A nanobody against cob(I)yrinic acid a,c-diamide adenosyltransferase

This site asks a binder to cover a mixed surface. Its helices present small residues, serine hydroxyls and a few hydrophobic side chains among many lysines and carboxylates, and burying any polar group means giving up its bonds to water. The target is cob(I)yrinic acid a,c-diamide adenosyltransferase from Acidaminococcaceae, and the binder is a 112-residue nanobody. All structures and binding effects here are computed, with none measured.

Target sequence: MKGYGLLQVYTGTGKGKTTAALGVAFRAAGRGAKTLVIQYMKDDPGYGEFMAAKFLPGFELKQVGRDTFVNFQDPDPIDVQMLKDGWALAKGAISSQKYDLIILDEINVALAYELLDVKETVKFLKEHLGHTEVICTGRGAPAELMEIADLITDMENKKHYFFAGIKSRDGIDH

Starting nanobody: EVQLVESGGGLVQAGGSLRLSCVASGITLDDYAFAWYRQPPGNERDWVATIRGDNTKYADSVKGRFTVSRDNAKNTLYLQMNSLEPEDTATYYCWDVDNWIWGQGTLVTVSS

Structure prediction before any mutation:
Amino acid sequence: MKGYGLLQVYTGTGKGKTTAALGVAFRAAGRGAKTLVIQYMKDDPGYGEFMAAKFLPGFELKQVGRDTFVNFQDPDPIDVQMLKDGWALAKGAISSQKYDLIILDEINVALAYELLDVKETVKFLKEHLGHTEVICTGRGAPAELMEIADLITDMENKKHYFFAGIKSRDGIDH
Amino acid sequence: EVQLVESGGGLVQAGGSLRLSCVASGITLDDYAFAWYRQPPGNERDWVATIRGDNTKYADSVKGRFTVSRDNAKNTLYLQMNSLEPEDTATYYCWDVDNWIWGQGTLVTVSS
Repeated sequence: MKGYGLLQVYTGTGKGKTTAALGVAFRAAGRGAKTLVIQYMKDDPGYGEFMAAKFLPGFELKQVGRDTFVNFQDPDPIDVQMLKDGWALAKGAISSQKYDLIILDEINVALAYELLDVKETVKFLKEHLGHTEVICTGRGAPAELMEIADLITDMENKKHYFFAGIKSRDGIDH
Repeated sequence: EVQLVESGGGLVQAGGSLRLSCVASGITLDDYAFAWYRQPPGNERDWVATIRGDNTKYADSVKGRFTVSRDNAKNTLYLQMNSLEPEDTATYYCWDVDNWIWGQGTLVTVSS
């Protein structure tokens, strides 16, 4: 895809980071782009984007994680191992130049808590994108990642129906 | 069915060399992307090198010491490993990026 190969970072405490990235993938699919989504810390085929992948040509989605909450202050070693496995897969996928767009969903929080090596990740992304666009999503994007990004969007939490007692809703929140 | 089989692992002294092979069946290597990964004992699997056509990429830890190549006639991917160090001890895997298929791995042990 002409002009692809930039780094985008979607961060902040508000809803919309993953949805915005998936929206870019949806739009790119209309141009025939090949997309890979790697969703970290997730193992739930009940997510709408997981189910939608079979209907979207050139769109692939891989979940790397467990269907459990990750404690970032004291993570289970298996969760750290899965994060590192997912980043290793991302490096192979990016360097292959097979994909026009790769979304690393929730990688920012893994970097923020240093469960992935920030310097190594930043160096790889700076050196190996080639023609592959990469979008990193998640809260707390580290300064080193944001410094090399070509686009940064910070989504602020202004108001959320969760605090009014409305639970996660099919197709909107998952 | 696509299958990848790694071989050529073994025990080698530090400073030595070893060549790994990955034989593909069920596909041809021609325009596909393949990668080598390694998993050190007690650690996670990590990226080593990628090849697509004539384009090669390497992890910083192996640049200048490792070379990935392919022989399309033999349907075989190679990893030439030179100037081996004990930290290169790992099970080495080949990965078919296009089909998301892994080989079974071959163990390389580098002794000091």

Numbering runs sequentially along each chain and follows no antibody scheme. At the start, the binder's framework residues Y37 and W47 lie against the target helix around G92, CDR2 meets target S95 and S96, and CDR3 reaches target L89 and K98. Each design changes the parent sequence, meaning the best binder so far, and is compared with it.

1. Bearing the Y58F substitution, the binder is predicted to bind the target with about unchanged strength. This CDR2 residue only grazes target H128, with or without its hydroxyl, which suggests that the hydroxyl contributes little. The parent sequence keeps Y58.

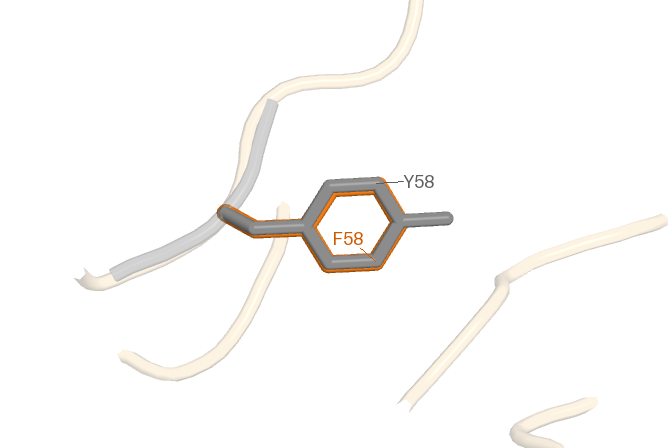
Y58F, with the old side chain gray and the new one orange; target residues are blue in close-ups, but none is near enough to be drawn here. Only one of the repeated predictions is pictured each time, with dashes for its possible hydrogen bonds; the discussion ignores those that don't recur across predictions.

2. As a variant of the parent sequence, T50A with Y58V is predicted to be a far weaker binder. In CDR2, A50 still rests against target S95 and S96 but lacks threonine's hydrogen bond to S95, while V58 remains marginal. Despite some new contacts elsewhere, hydrogen bonds from binder D98 to target K98 and from binder W100 to target Y99 also disappear. The two changes cannot be separated, and both are dropped.

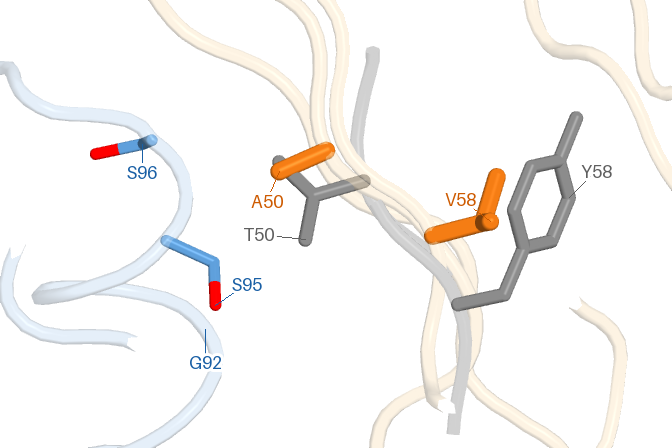
T50A and Y58V, with target G92, S95 and S96.

3. The predicted affinity of the V97Y variant, set against the parent sequence, comes out about even. The CDR3 valine lies against target S96, whereas tyrosine covers G92 and A93 and hydrogen-bonds to the backbone of L89 and A93. Meanwhile binder Y37 loses its hydrogen bond to target G92, and binder T50 its bond to target S95. Gains and losses plausibly cancel, and V97 stays.

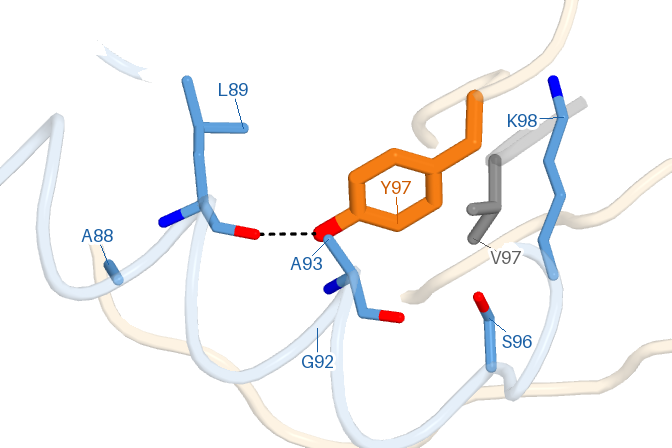
V97Y among target L89, G92, A93 and S96.

4. Under T50L and V97L, the interface is expected to become much weaker. L50 contacts target G92, S95 and S96 but has no hydroxyl to offer S95, and L97 shifts from target S96 to A93 and K98. The binder's D98 and W100 lose the same hydrogen bonds as in design 2. Two larger side chains may fit poorly so close to the helix, and neither is kept.

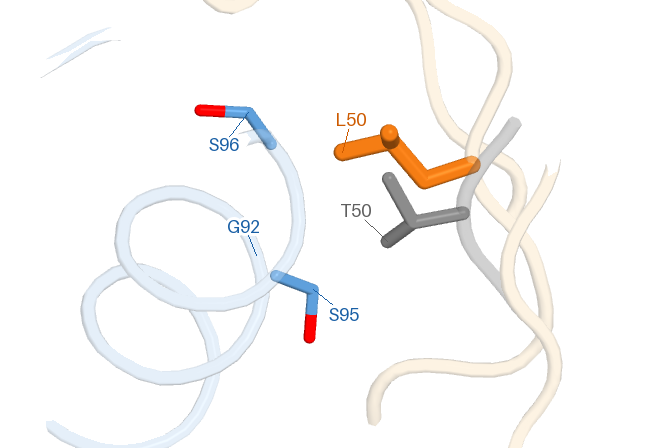
T50L beside target G92, S95 and S96.

5. Honestly, the mutant with R52K and V97I looks like a step backward in predicted binding. R52 in CDR2 hydrogen-bonds to the backbone of target S96, while lysine only skims S96 and K98, so positive charge alone does not seem to preserve that contact. I97 also sits more loosely against the target than valine does. Either change could be responsible, and the parent sequence stands.

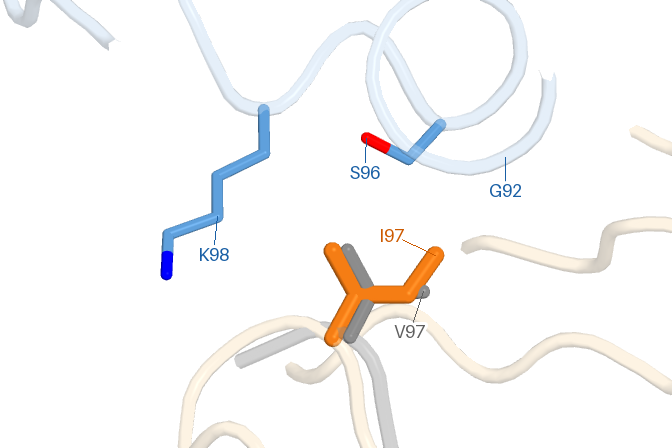
V97I near target G92, S96 and K98.

6. Bearing T50Q and D98N, the binder is predicted to bind far less strongly. The changes lengthen the side chain facing target S95 and S96 and remove a CDR3 negative charge beside target K98. Either could be costly, but the variant cannot be placed reliably on the target, so its contacts are unknown. Both are discarded.

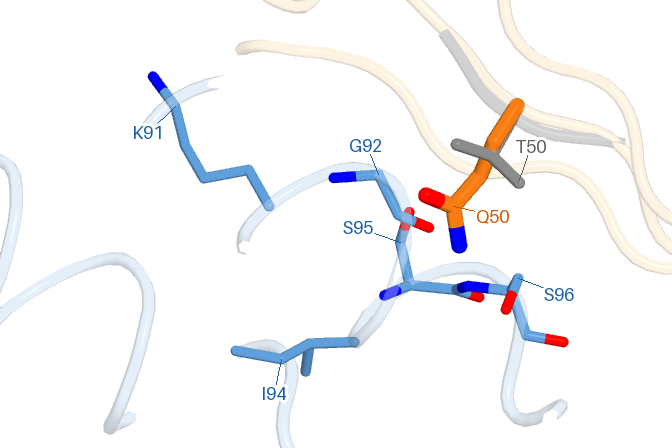
T50Q laid onto the parent's pose, near target G92, S95 and S96.

7. As a variant of the parent sequence, T50I with Y58E is a much weaker binder in the computation. Isoleucine keeps threonine's branching but loses the hydroxyl that bonds to target S95, and glutamate puts a charge where tyrosine brushes target H128. No dependable binding geometry emerges to show which matters more. Neither carries forward.

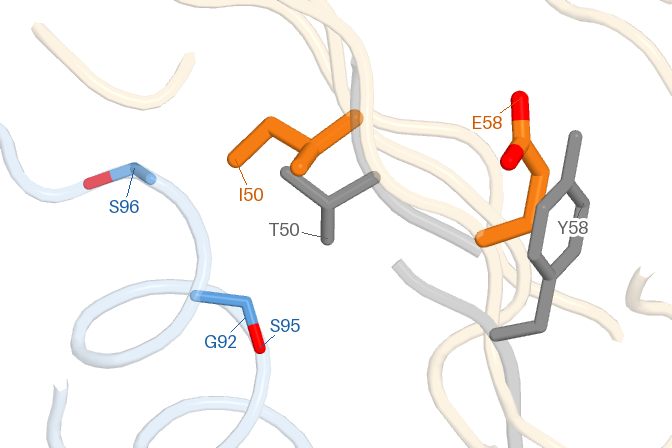
T50I and Y58E, with target G92, S95 and S96.

8. The modelled affinity of the variant with R52E and K57S comes out behind that of the parent sequence. E52 loses the hydrogen bond to the backbone of target S96, and S57, also in CDR2, retains little of lysine's contact with target S95. Binder D31 replaces D98 in making a backbone hydrogen bond to target K98. As in design 5, the lost bond at position 52 is a possible cause, and the pair is set aside.

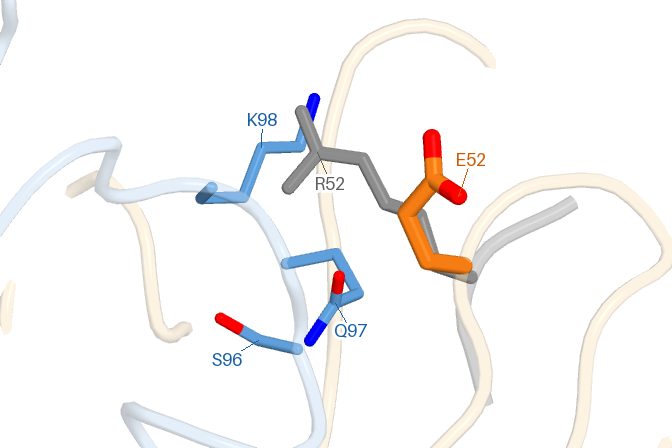
R52E beside target S96, Q97 and K98.

9. Under D98T, the interface is predicted to become far weaker. D98 lies against target K98 and bonds to it through the backbone, while the threonine variant has no reliable placement. This single change shows that position 98 matters in its own right. A negative charge probably suits the neighbouring lysine, and D98 is retained.

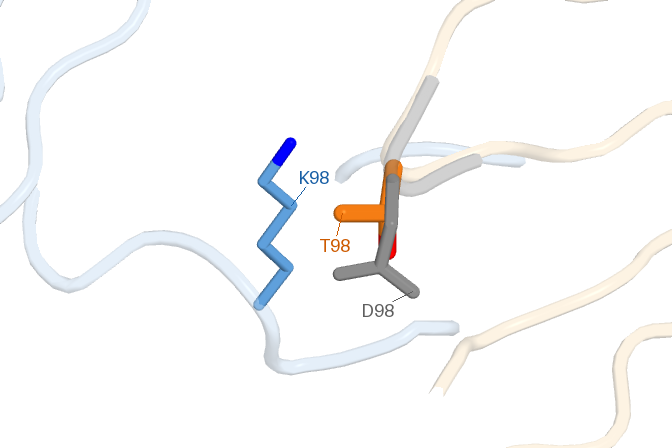
D98T laid onto the parent's pose, beside target K98.

10. The mutant with D98L and W100D looks like a large step backward in predicted binding. In the parent, W100 of CDR3 lies against target L36, K62 and L89 and hydrogen-bonds to E60 and Y99. Aspartate could hardly cover that surface, and leucine removes the charge beside target K98. The new complex is too uncertain to divide the blame, and both changes are dropped.

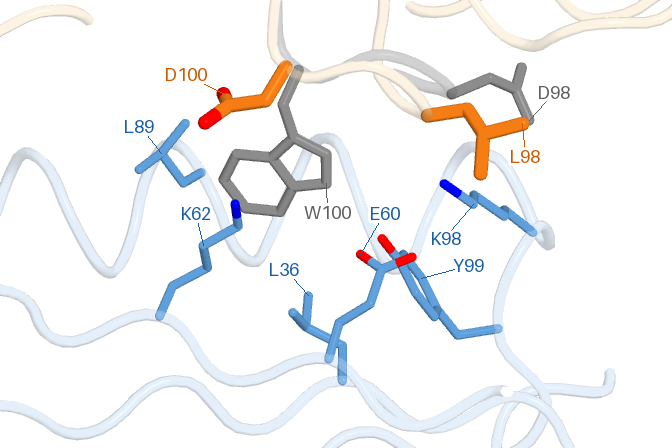
W100D and D98L laid onto the parent's pose, with target L36, E60, K62, L89, K98 and Y99.

11. Bearing the D98P substitution, the binder is expected to bind much less strongly. Proline removes both the carboxylate and the backbone NH next to target K98, and it restricts the shape of the loop. Any of these could matter, though there is no trustworthy pose to check them against. The parent sequence is unchanged.

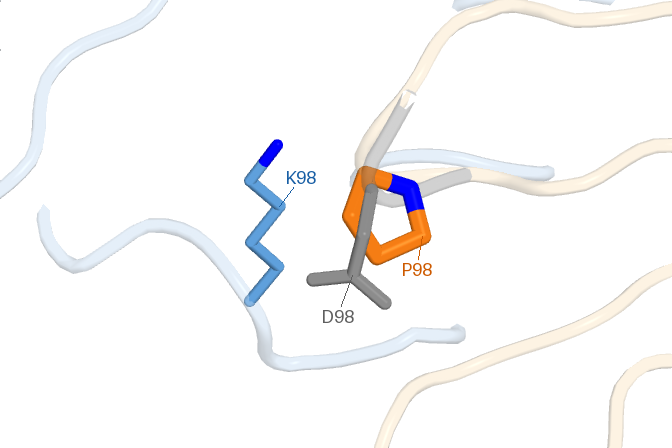
D98P laid onto the parent's pose, next to target K98.

12. As a variant of the parent sequence, L29F with K57S is predicted to be a stronger binder. Position 29 in CDR1 makes no lasting target contact before or after, and S57 only brushes target S95 and H128. Binder R52 gains contact with target K98, but the contacts do not clearly explain the improvement. F29 might influence the loop's shape, though neither change is tested alone. Both enter the parent sequence.

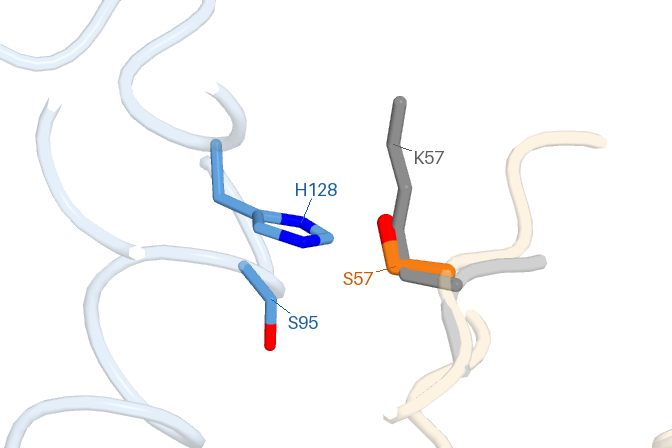
K57S with target S95 and H128.

13. The computed affinity of the D98L variant, set against the new parent sequence, comes out far behind. Here D98 forms a salt bridge with target K98 in addition to its packing and backbone hydrogen bond. Leucine cannot pair with that charge, and the variant finds no convincing position on the target. This supports the inference that an acid is needed, and D98 stays.

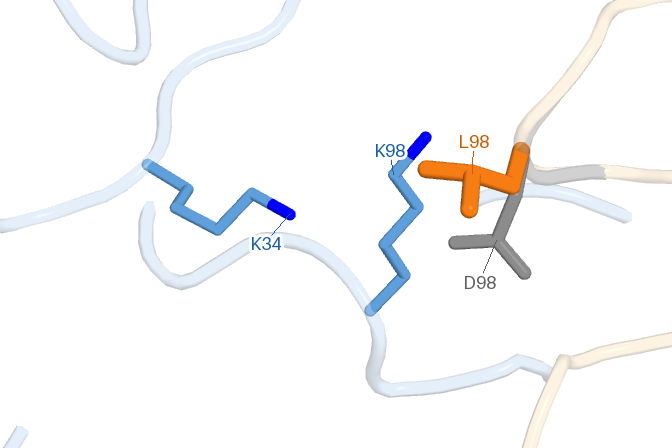
D98L laid onto the parent's pose, with target K34 and K98.

14. Under R52N, the interface is predicted to become stronger. In this parent, R52 bonds to the backbone of target Q97 and leans on K98, whereas asparagine bonds to the backbone of S96. Target K98 also gains a backbone hydrogen bond from binder D31 and contact with binder A33. Unlike lysine or glutamate, the short amide keeps a bond to the target backbone, and it may leave CDR1 more room to approach. N52 joins the parent sequence.

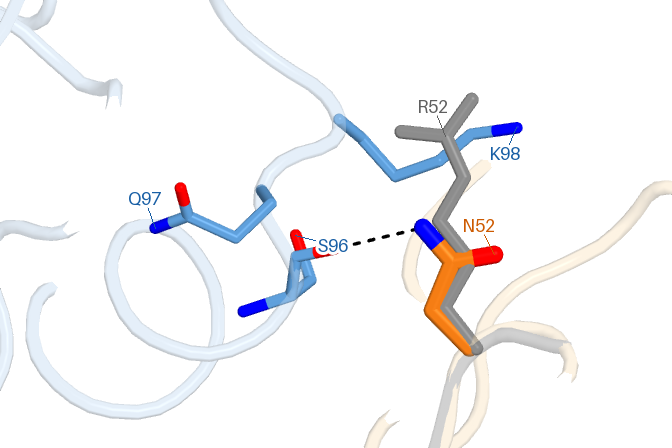
R52N beside target S96, Q97 and K98.

15. Honestly, the V97I mutant looks like a wash in predicted binding. Isoleucine keeps valine's contact with target K98 but not with S96. Binder D31 and A33 lose their contacts with target K98, and binder W100 its hydrogen bond to target Y99, at no evident cost. This points toward R52K as the liability in design 5, although the parent differs. V97 remains.

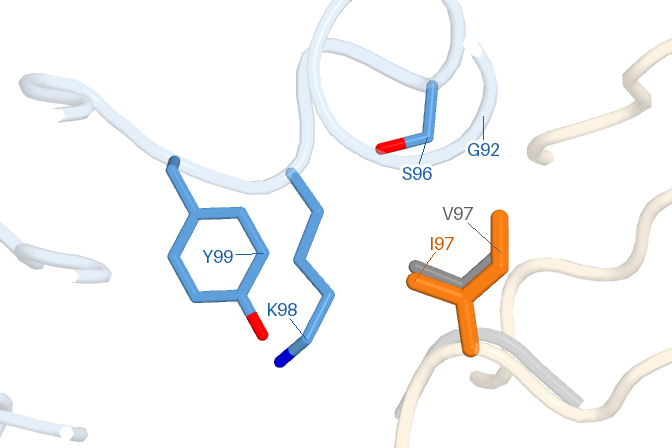
V97I with target G92, S96, K98 and Y99.

16. Bearing D30E and Y32N, the binder is predicted to bind the target more strongly. Both lie in CDR1, where position 30 has no persistent target contact and position 32 only grazes target K98, before and after. Elsewhere, binder E44 loses contact with target Q81. The contacts do not explain the gain, and neither change can take the credit alone. Both are carried forward.

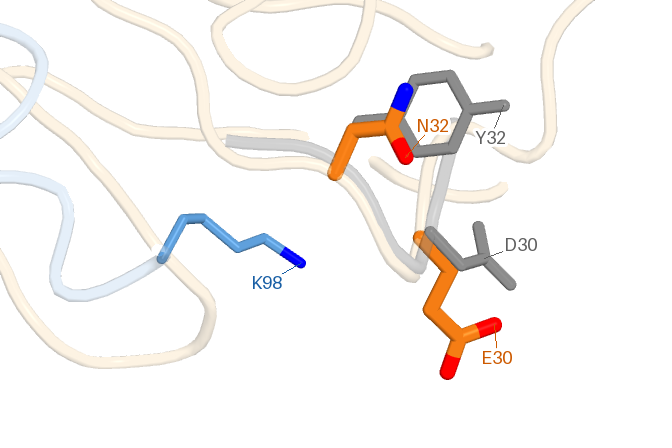
Y32N and D30E, with target K98.

17. As a variant of the parent sequence, N32A with D98E is predicted to be about as effective a binder. A32 remains peripheral, while E98 keeps the salt bridge to target K98 and adds another to K34. Binder V97 loses contact with target K98 and binder W100 its bond to target Y99, perhaps offsetting that addition. Tolerance of glutamate fits a need for negative charge at position 98, but neither change is adopted.

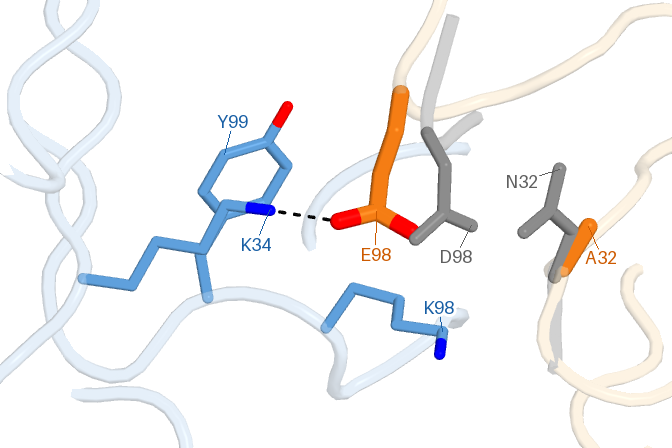
D98E and N32A, with target K34, K98 and Y99.

18. The predicted affinity of the T50D variant, set against the parent sequence, comes out behind. Like threonine, aspartate hydrogen-bonds to target S95 and sits against S95 and S96. Binder S57 gains a bond to target S95, while binder A33 loses contact with target K98. The hydrogen bond at position 50 is evidently not enough, possibly because a carboxylate is costly to bury against neutral serines. T50 is kept.

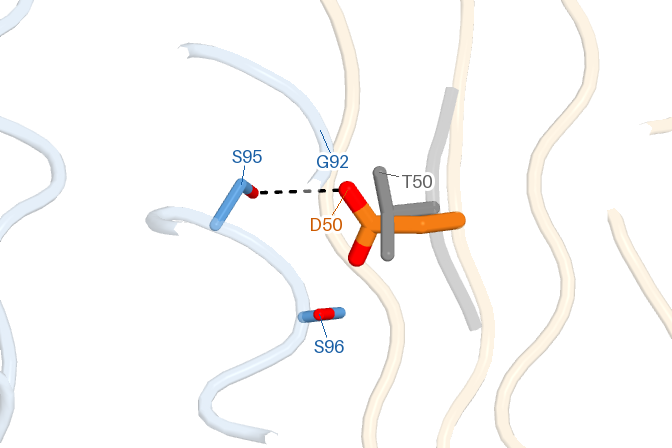
T50D beside target G92, S95 and S96.

The best sequence overall is design 16, which carries L29F, D30E, Y32N, R52N and K57S. It is predicted to bind far better than the starting nanobody, and its interface is modelled with confidence.

Final nanobody: EVQLVESGGGLVQAGGSLRLSCVASGITFEDNAFAWYRQPPGNERDWVATINGDNTSYADSVKGRFTVSRDNAKNTLYLQMNSLEPEDTATYYCWDVDNWIWGQGTLVTVSS

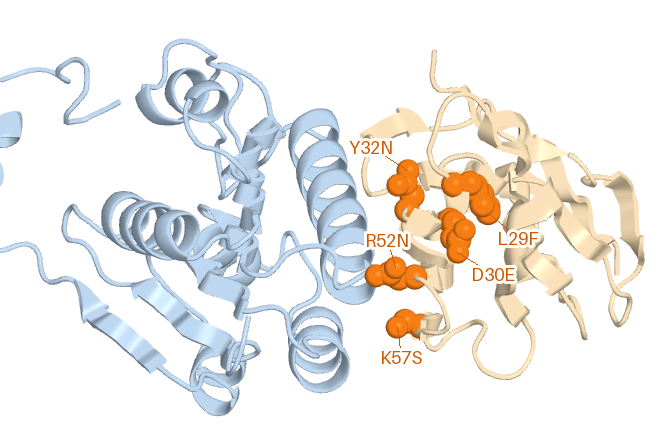
The whole final complex, with the target pale blue, the binder pale orange and the side chains that differ from the start as orange spheres.

The predictions favor a binder that covers the helical surface with aromatic side chains and meets the surrounding lysines with acids. Binder Y37 bonds to the backbone of target A88 and G92, and binder W47 covers target K91, S95, F124 and H128. The binder's W95, W100 and W102 gather around target L89, while its E44, D46 and D60 pair with target K84, K91 and K123, respectively. These roles rest on modelled contacts, since none of these positions is changed alone.

The clearest preferences are for an acid at binder position 98, facing target K98, and a small, neutral threonine at position 50, facing target S95 and S96. At binder position 52, the predictions favor asparagine bonded to the target backbone. Position 97 accepts valine, isoleucine or tyrosine, and position 58 accepts tyrosine or phenylalanine. F29 with S57, and E30 with N32, are favored as pairs despite little direct contact.

The predictions argue against uncharged replacements at position 98 and aspartate at position 50. Alanine, leucine, isoleucine or glutamine at 50, lysine or glutamate at 52, and aspartate at 100 also appear only in designs predicted to be weaker, though always alongside a second change.